# Computed effects of substitutions in a minibinder against an HTH cro/C1-type domain-containing protein

The target is an HTH cro/C1-type domain-containing protein from Mycobacteriaceae.

Target sequence: MVGKEPDVGTTAQTVAANVNRLRVAQNMNYSQLSERLKAATDWSINAVGIRRIESGERRVTPDDLVALAIALKVSPAKLLMPPATERSESVEVTGVNQPVQAEELWAWLTSDQPLRAMQIGPGAFRDNTWPQWLLDEFESLVDDVRRQTVKSLGDD

Starting minibinder sequence: MDKVRLYFHVLREFFEDAKEQPPPNEEMKEEIDEVYREVKEEFKKVVAESDDDDDEDKIFANLVKKMVKLVIKVEEIKKKYEEEEEEEE

Predicted starting complex, target first:
């Protein structure tokens, strides 16, 4: 080993476990996943690299995360999400001192709601998080409702 | 984000705006909460009774009508409490 193992947080451990679980569920060894990753993306992680990611000996970079998600045919949010079978199950995420409900974490990962720990309102979270085209659609729908309300009241 | 989720976000926006309007009145907020619960259930019924083969434009037009219903009912509630406040002067 070239140096000591990296200091990985809870979310990195979740990703490592999810990569292992999804690879095994798809009946692939490390080399087969490495080949699928190279075939599906311009990114390369060799079989040893995948093994080390799954064991926690190698950190998962943002580029690794995206490429692995493509190769495993899931979203990056799926790789970041601890396995949970119930909405109210407590899960852990890097940097949050107490467990969160699985439903809350998933809503955050999918840009639907902030985490409570962030201490930000849903509107501000939306404005910070959503791509501009979706914000434009949101405002257009708000305006449409307001316009139809005025028309409904005025036609009386 | 799919269109249904977007529509729920807009529904909640109107609900939260309504509850933050001055003046503060807990009875008014409770009435607004009741309207929100009713509209939210109607929203869920429209979504649940629709399938992917239905005319999408008609489904979402119906959801907009539910949002307009919320806004109108909230305005009626606000007027009720404004009138009561003026009479107590």
């Amino acid at each position: 080993m070239v140096g000591k193992e990296p200091d990985v947080g809870t979310t990195a451990q979740t990703v490592a476990a999810n990569v292992n679980r999804l690879r095994v569920a798809q009946n692939m060894n490390y080399s087969q996943l490495s080949e699928r990753l190279k075939a599906a993306t311009d990114w390369s992680i060799n079989a040893v690299g995948i093994r080390r990611i799954e064991s926690g000996e190698r950190r998962v970079t943002p580029d690794d995360l995206v490429a692995l998600a493509i190769a495993l045919k899931v979203s990056p949010a799926k790789l970041l999400m601890p396995p949970a079978t119930e909405r109210s199950e407590s899960v852990e995420v890097t940097g949050v001192n107490q467990p969160v409900q699985a439903e809350e974490l998933w809503a955050w990962l999918t840009s639907d709601q902030p985490l409570r720990a962030m201490q930000i309102g849903p509107g501000a979270f939306r404005d910070n998080t959503w791509p501009q085209w979706l914000l434009d659609e949101f405002e257009s729908l708000v305006d449409d409702v307001r316009r139809q309300t005025v028309k409904s009241l005025g036609d009386d | 984000m799919d269109k249904v989720r977007l529509y729920f976000h807009v529904l909640r926006e109107f609900f939260e705006d309504a509850k933050e309007q001055p003046p503060p009145n807990e009875e008014m907020k409770e009435e607004i909460d009741e309207v929100y619960r009713e509209v939210k259930e109607e929203f869920k019924k429209v979504v649940a009774e629709s399938d992917d083969d239905d005319d999408e434009d008609k489904i979402f037009a119906n959801l907009v009508k539910k949002m307009v219903k919320l806004v109108i009912k909230v305005e009626e509630i606000k007027k009720k409490y404004e009138e009561e406040e003026e009479e107590e002067e």

All structures and binding outcomes below are computed predictions, with no experimental measurement behind them.

## Design 1: L6F/R12H

Relative to the starting design, the first incumbent, L6F/R12H is predicted to weaken binding greatly. In binder helix 1, L6 rests against target W130, E137 and F138, and the larger phenylalanine also reaches L134 and L141. H12 settles against target P122, which R12 only grazed. However, the pose shifts, and binder H9, E13 and V68 lose packing against target D112, F138 and Q148, respectively. The added bulk may displace the binder, although the two substitutions cannot be separated.

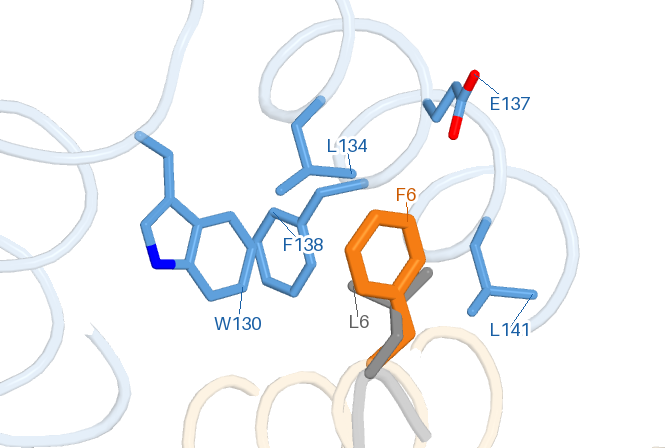
L6F beside target W130, L134, E137, F138 and L141, with the old side chain gray, the new one orange and target residues blue. These views use one predicted model apiece and draw its polar contacts as dashes; the text follows the consensus of the predictions, so the two can differ.

## Design 2: M1Y/V68F

M1Y/V68F is predicted to be strongly deleterious. At the binder's N-terminus, tyrosine keeps methionine's contact with target L134 and adds a hydrogen bond to D112, but gives up W130. In binder helix 3, V68 sits against target V145, Q148 and T149, whereas F68 meets only S152. The ring may be too large for the space that valine fills, though either substitution could account for the loss.

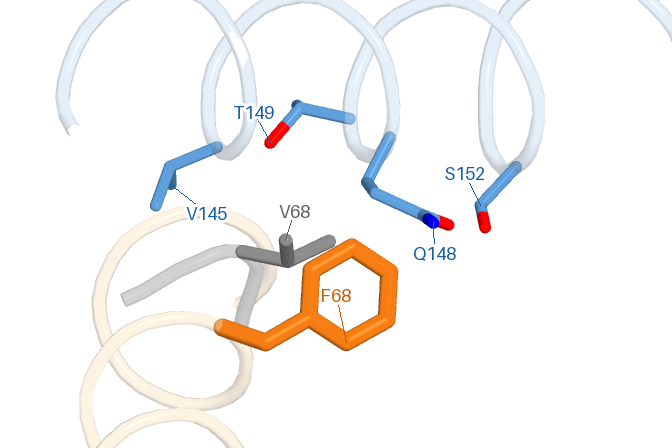
V68F with target V145, Q148, T149 and S152.

## Design 3: V10N

A large loss of binding is predicted for V10N. Binder V10, in helix 1, lies against the hydrophobic target residues F138, L141 and V142. With asparagine there, the complex cannot be modelled reliably. A polar amide would shed water without finding hydrogen-bond partners among these side chains, which probably explains the result.

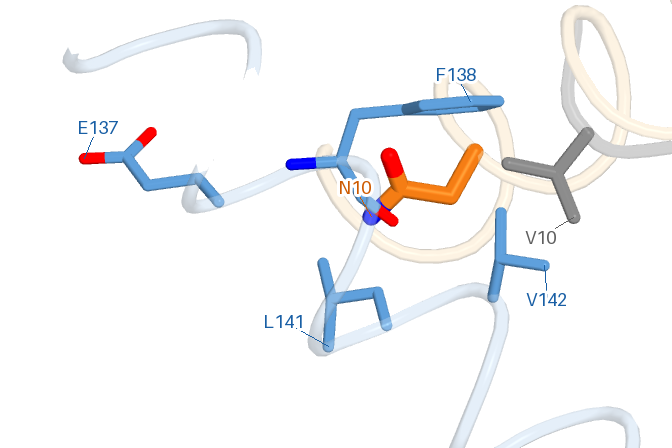
V10N with target E137, F138, L141 and V142.

## Design 4: E13R/I72W

E13R/I72W is predicted to be neutral. Binder E13 forms a salt bridge with target R126 and touches F138. Arginine keeps F138, adds V142 and pairs with E139 instead, but brings its positive charge near target R126 and R146. In helix 3, W72 contacts target S152 in place of L153. Elsewhere, binder L6 gains target L141, and binder D17 forms a salt bridge with R146. Gains and losses may cancel, and the incumbent stays.

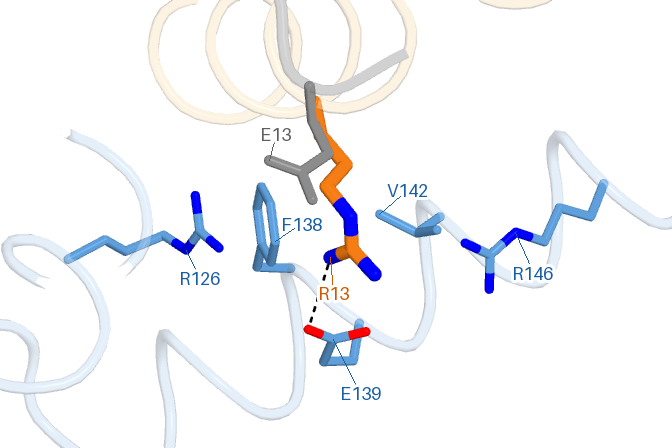
E13R with target R126, F138, E139, V142 and R146.

## Design 5: I72Q

I72Q is predicted to leave binding essentially unchanged. Glutamine lies against target L153, as isoleucine does. Its methylene groups may supply enough nonpolar surface, suggesting that this helix 3 position does not require a fully hydrophobic side chain. The starting design remains the incumbent.

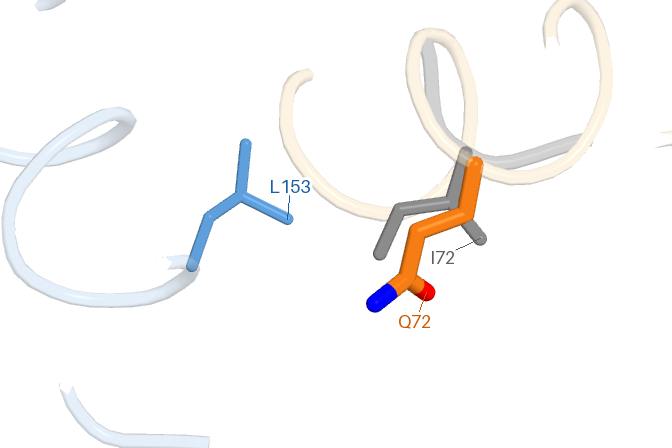
I72Q near target L153, with the old binder laid onto the new pose.

## Design 6: R5K

R5K is predicted to strengthen binding. In helix 1, R5 hydrogen-bonds to the backbone of target T110 and forms a salt bridge with D112. Lysine keeps the positive charge but only brushes D112, while a salt bridge appears between binder D17 and target R146. The local contacts do not explain the gain; releasing the target loop might let the helix settle more favorably. The R5K design becomes the incumbent.

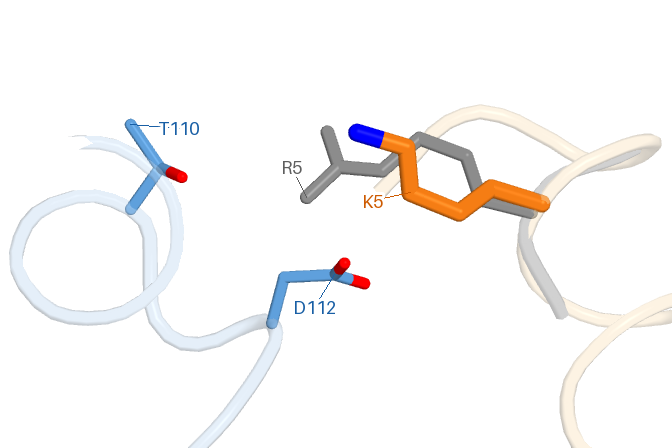
R5K with target T110 and D112.

## Design 7: V10A/V68A

The pair V10A/V68A is predicted to weaken binding severely. In the incumbent, binder V10 covers target F138, L141 and V142, and binder V68 meets Q148 and T149. Trimming both to alanine removes nonpolar surface from both contacting helices, and no dependable binding arrangement emerges. Their separate effects are unknown, but together with V10N the result suggests that position 10 needs hydrophobic bulk.

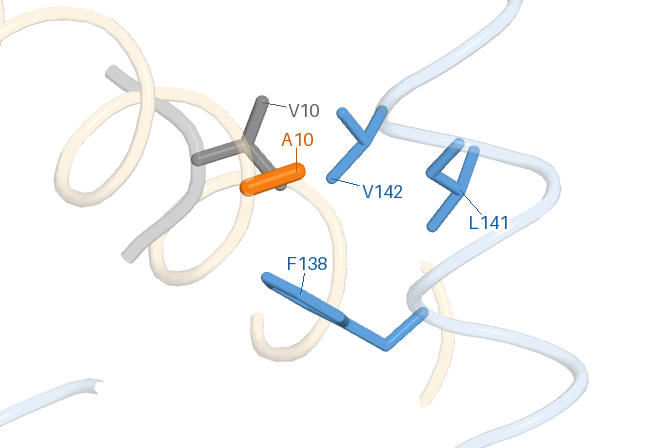
V10A with target F138, L141 and V142.

## Design 8: K5Y/R12I

K5Y/R12I is predicted to be deleterious. Tyrosine lies against target D112 and W130, making more contact than K5, while I12 retains only a glancing contact with Q113. Both substitutions remove a positive charge near the acidic target D112, which might contribute, but the contacts give no clear explanation. The incumbent keeps K5 and R12.

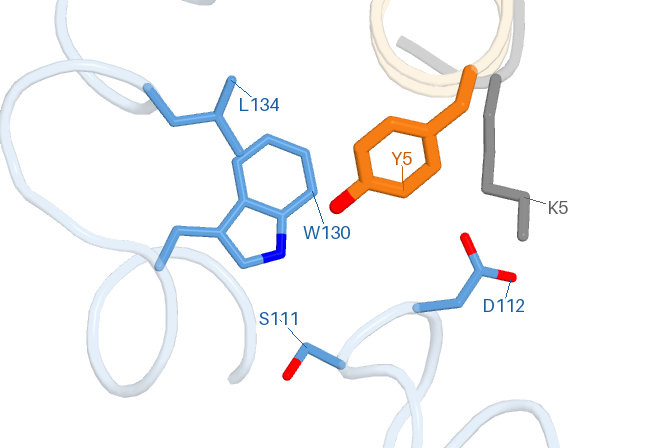
K5Y with target S111, D112, W130 and L134.

## Design 9: M67L/V71S

Weaker binding is predicted for M67L/V71S, both in helix 3. Leucine preserves methionine's contact with target V145, whereas serine loses valine's contact with T149 and hardly reaches L153. Packing also rearranges: binder V10 and F60 gain target V145, and F60 gains L141, but binder V10 and F14 lose V142, and V68 loses Q148. This redistribution may underlie the loss, which cannot be assigned to either substitution.

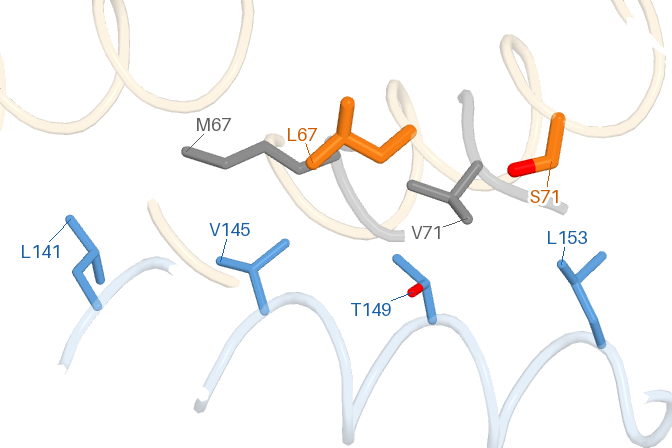
M67L and V71S with target L141, V145, T149 and L153.

## Design 10: R12D/V64F

R12D/V64F is predicted to be beneficial. In helix 3, V64 falls just short of target L141, D144, V145 and Q148, and phenylalanine lies firmly against them. D12 has no persistent target contact, where R12 had only marginal ones, and binder V68 loses target T149. Filling an underpacked space with a ring is a plausible source of the gain, although the charge reversal may also matter. Both substitutions pass into the new incumbent.

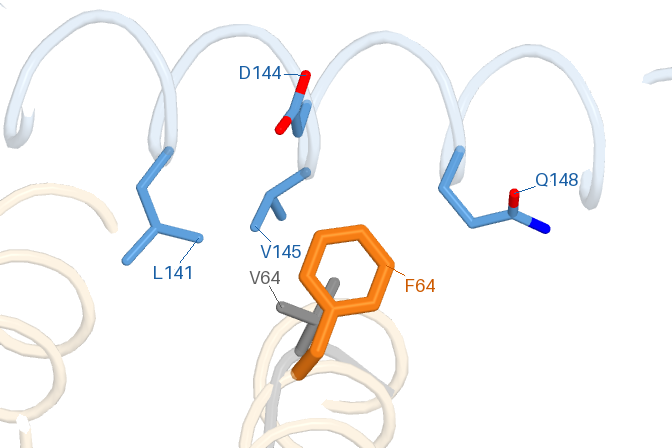
V64F with target L141, D144, V145 and Q148.

## Design 11: H9P

H9P is predicted to weaken binding. Binder H9 hydrogen-bonds to target D112 and lies against D112, W130 and F138. Proline keeps the aromatic contacts but loses D112. Binder M1 also leaves target W130 and L134, and M67 leaves L141, while F60 and V68 gain L141 and V145, respectively. The missing hydrogen bond is a likely cause, as is distortion of helix 1 by a residue with no backbone NH.

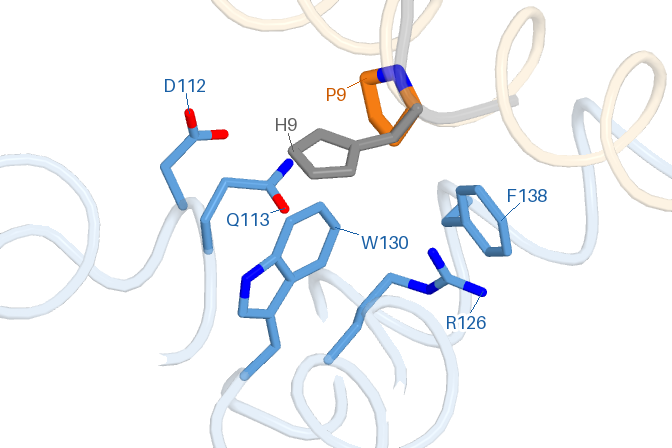
H9P with target D112, Q113, R126, W130 and F138.

## Design 12: L6H

The substitution L6H is predicted to be highly deleterious. Leucine sits against target W130, E137 and F138, whereas the histidine variant yields no trustworthy model of the complex. A flat, polar imidazole probably suits this largely aromatic surface poorly. Since design 1 also fared badly with phenylalanine here, leucine's shape may matter as well as its hydrophobicity.

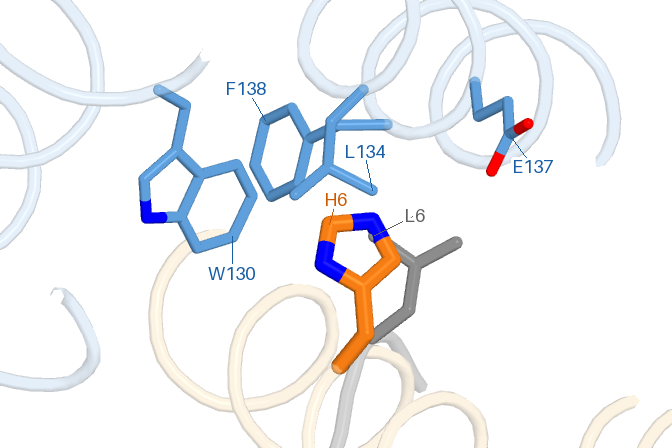
L6H with target W130, L134, E137 and F138, the variant being laid onto the earlier design's pose.

## Design 13: E13F/M67L

Stronger binding is predicted for E13F/M67L. Phenylalanine gives up the salt bridge to target R126 but extends its packing from F138 to V142 and R146. L67 keeps target V145 and loses L141, while binder V68 regains V145. The ring plausibly covers nonpolar surface that glutamate left open, without the charge repulsion that R13 introduced. Neither substitution is tested alone, though the result shows that L67, also present in design 9, can be accommodated. This design replaces the incumbent.

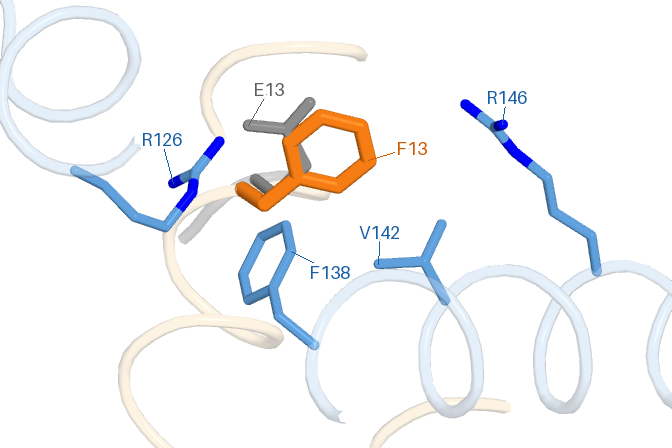
E13F with target R126, F138, V142 and R146.

## Design 14: I72M

I72M is predicted to be neutral. The longer, flexible methionine keeps target L153 and also reaches S152. As with I72Q, binder position 72 appears tolerant, perhaps because it lies at the edge of the interface. The incumbent retains isoleucine.

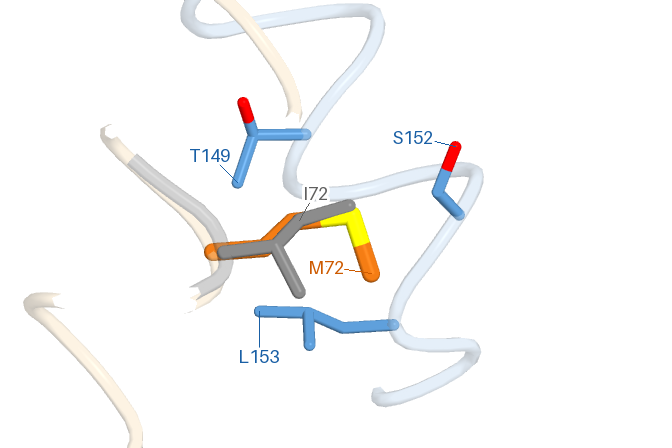
I72M with target T149, S152 and L153.

## Design 15: E85A

No appreciable change in binding is predicted for E85A. Position 85 lies near the binder's C-terminus in helix 3, and neither glutamate nor alanine makes lasting contact with the target. Removing this distant charge apparently matters little, and the substitution is not kept.

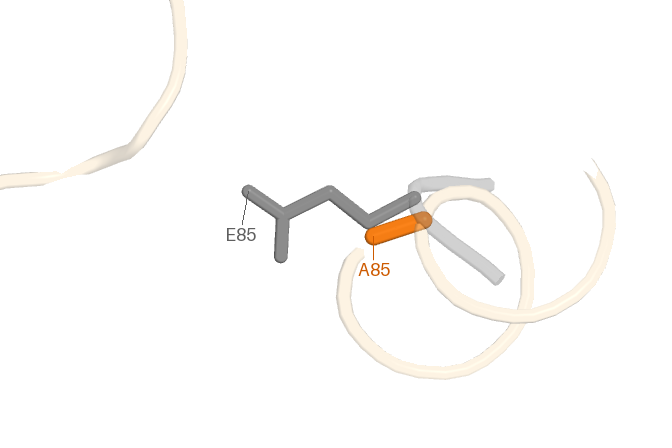
E85A, with no target residue close enough to be drawn.

## Design 16: E76R/E84L

E76R/E84L is predicted to have little effect on binding. These helix 3 substitutions reverse one negative charge and replace another with a hydrophobic group, yet neither position engages the target before or after. The result suggests little sensitivity to charge on this part of the binder. The incumbent stands.

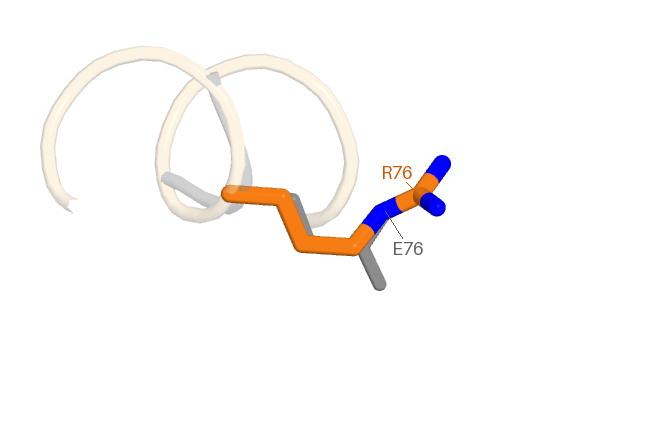
E76R, which has no target residue near enough to show.

## Design 17: Y7H/I59L

Y7H/I59L is predicted to be neutral. In helix 1, histidine maintains tyrosine's contact with target L141, so a smaller ring appears sufficient. In helix 3, position 59 stays clear of the target as either isoleucine or leucine. Neither substitution is carried forward.

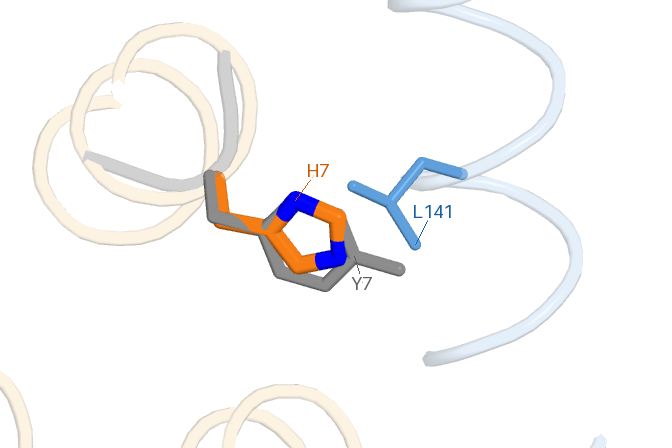
Y7H with target L141.

## Design 18: V71S/I72V

Binding is predicted to stay about the same with V71S/I72V. Serine keeps valine's contact with target T149 and adds a hydrogen bond to it, while V72 contacts T149 rather than L153. In design 9, S71 made no such bond, so its interactions appear to depend on the surrounding residues. The polar contact may offset the reduced nonpolar surface, and the incumbent is unchanged.

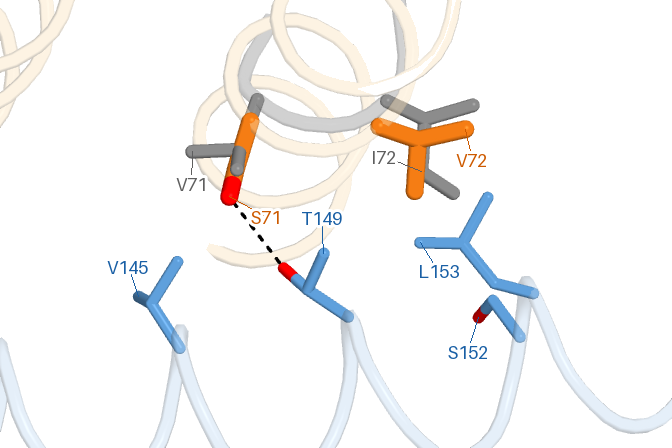
V71S and I72V with target V145, T149, S152 and L153.

## Best design

The best design is design 13, which carries R5K/R12D/E13F/V64F/M67L relative to the start. It is predicted to bind far more strongly than the starting design, and its interface is modelled with confidence.

Final sequence: MDKVKLYFHVLDFFFEDAKEQPPPNEEMKEEIDEVYREVKEEFKKVVAESDDDDDEDKIFANLFKKLVKLVIKVEEIKKKYEEEEEEEE

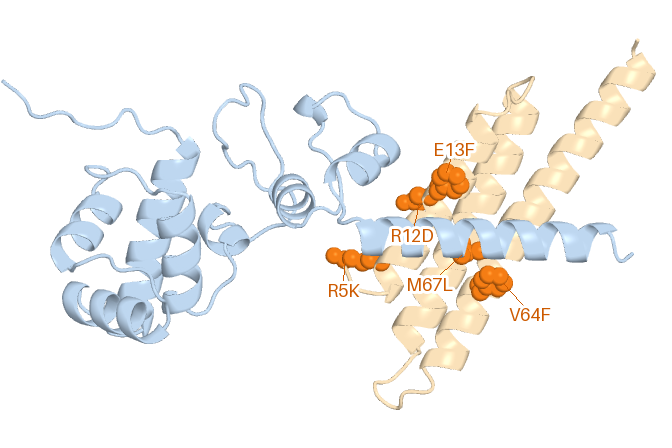
The whole final complex, with the target pale blue, the binder pale orange and side chains that differ from the start as orange spheres.

## What the target wants from a binder

The predictions favor a largely hydrophobic interface built from binder helices 1 and 3. In helix 1, they favor leucine at position 6 against target W130, E137 and F138, and valine at position 10 against F138, L141 and V142. Histidine at position 9 supplies a hydrogen bond to target D112, and lysine is preferred to arginine at position 5. Binder M1 covers target W130 and L134, and F14 covers V142, V145 and R146.

Aromatic bulk appears useful where nonpolar target surface is left uncovered. Binder F13 reaches target F138, V142 and R146, and F64 reaches L141, D144, V145 and Q148, although each arrived with a second substitution. Beside F64, the predictions favor aliphatic side chains, with L67 against target V145 and V68 against V145 and Q148. Binder positions 7 and 72 tolerate variation, position 71 accepts serine in one context, and the substitutions tried at 59, 76, 84 and 85 offer no predicted gain.

The predictions argue against polar residues at binder positions 6 and 10 and against proline at position 9. Evidence from paired substitutions also discourages phenylalanine at 6 or 68, alanine at 10 and 68, and tyrosine at 1 or 5. Overall, they favor filling open space while preserving the close fit of the existing core.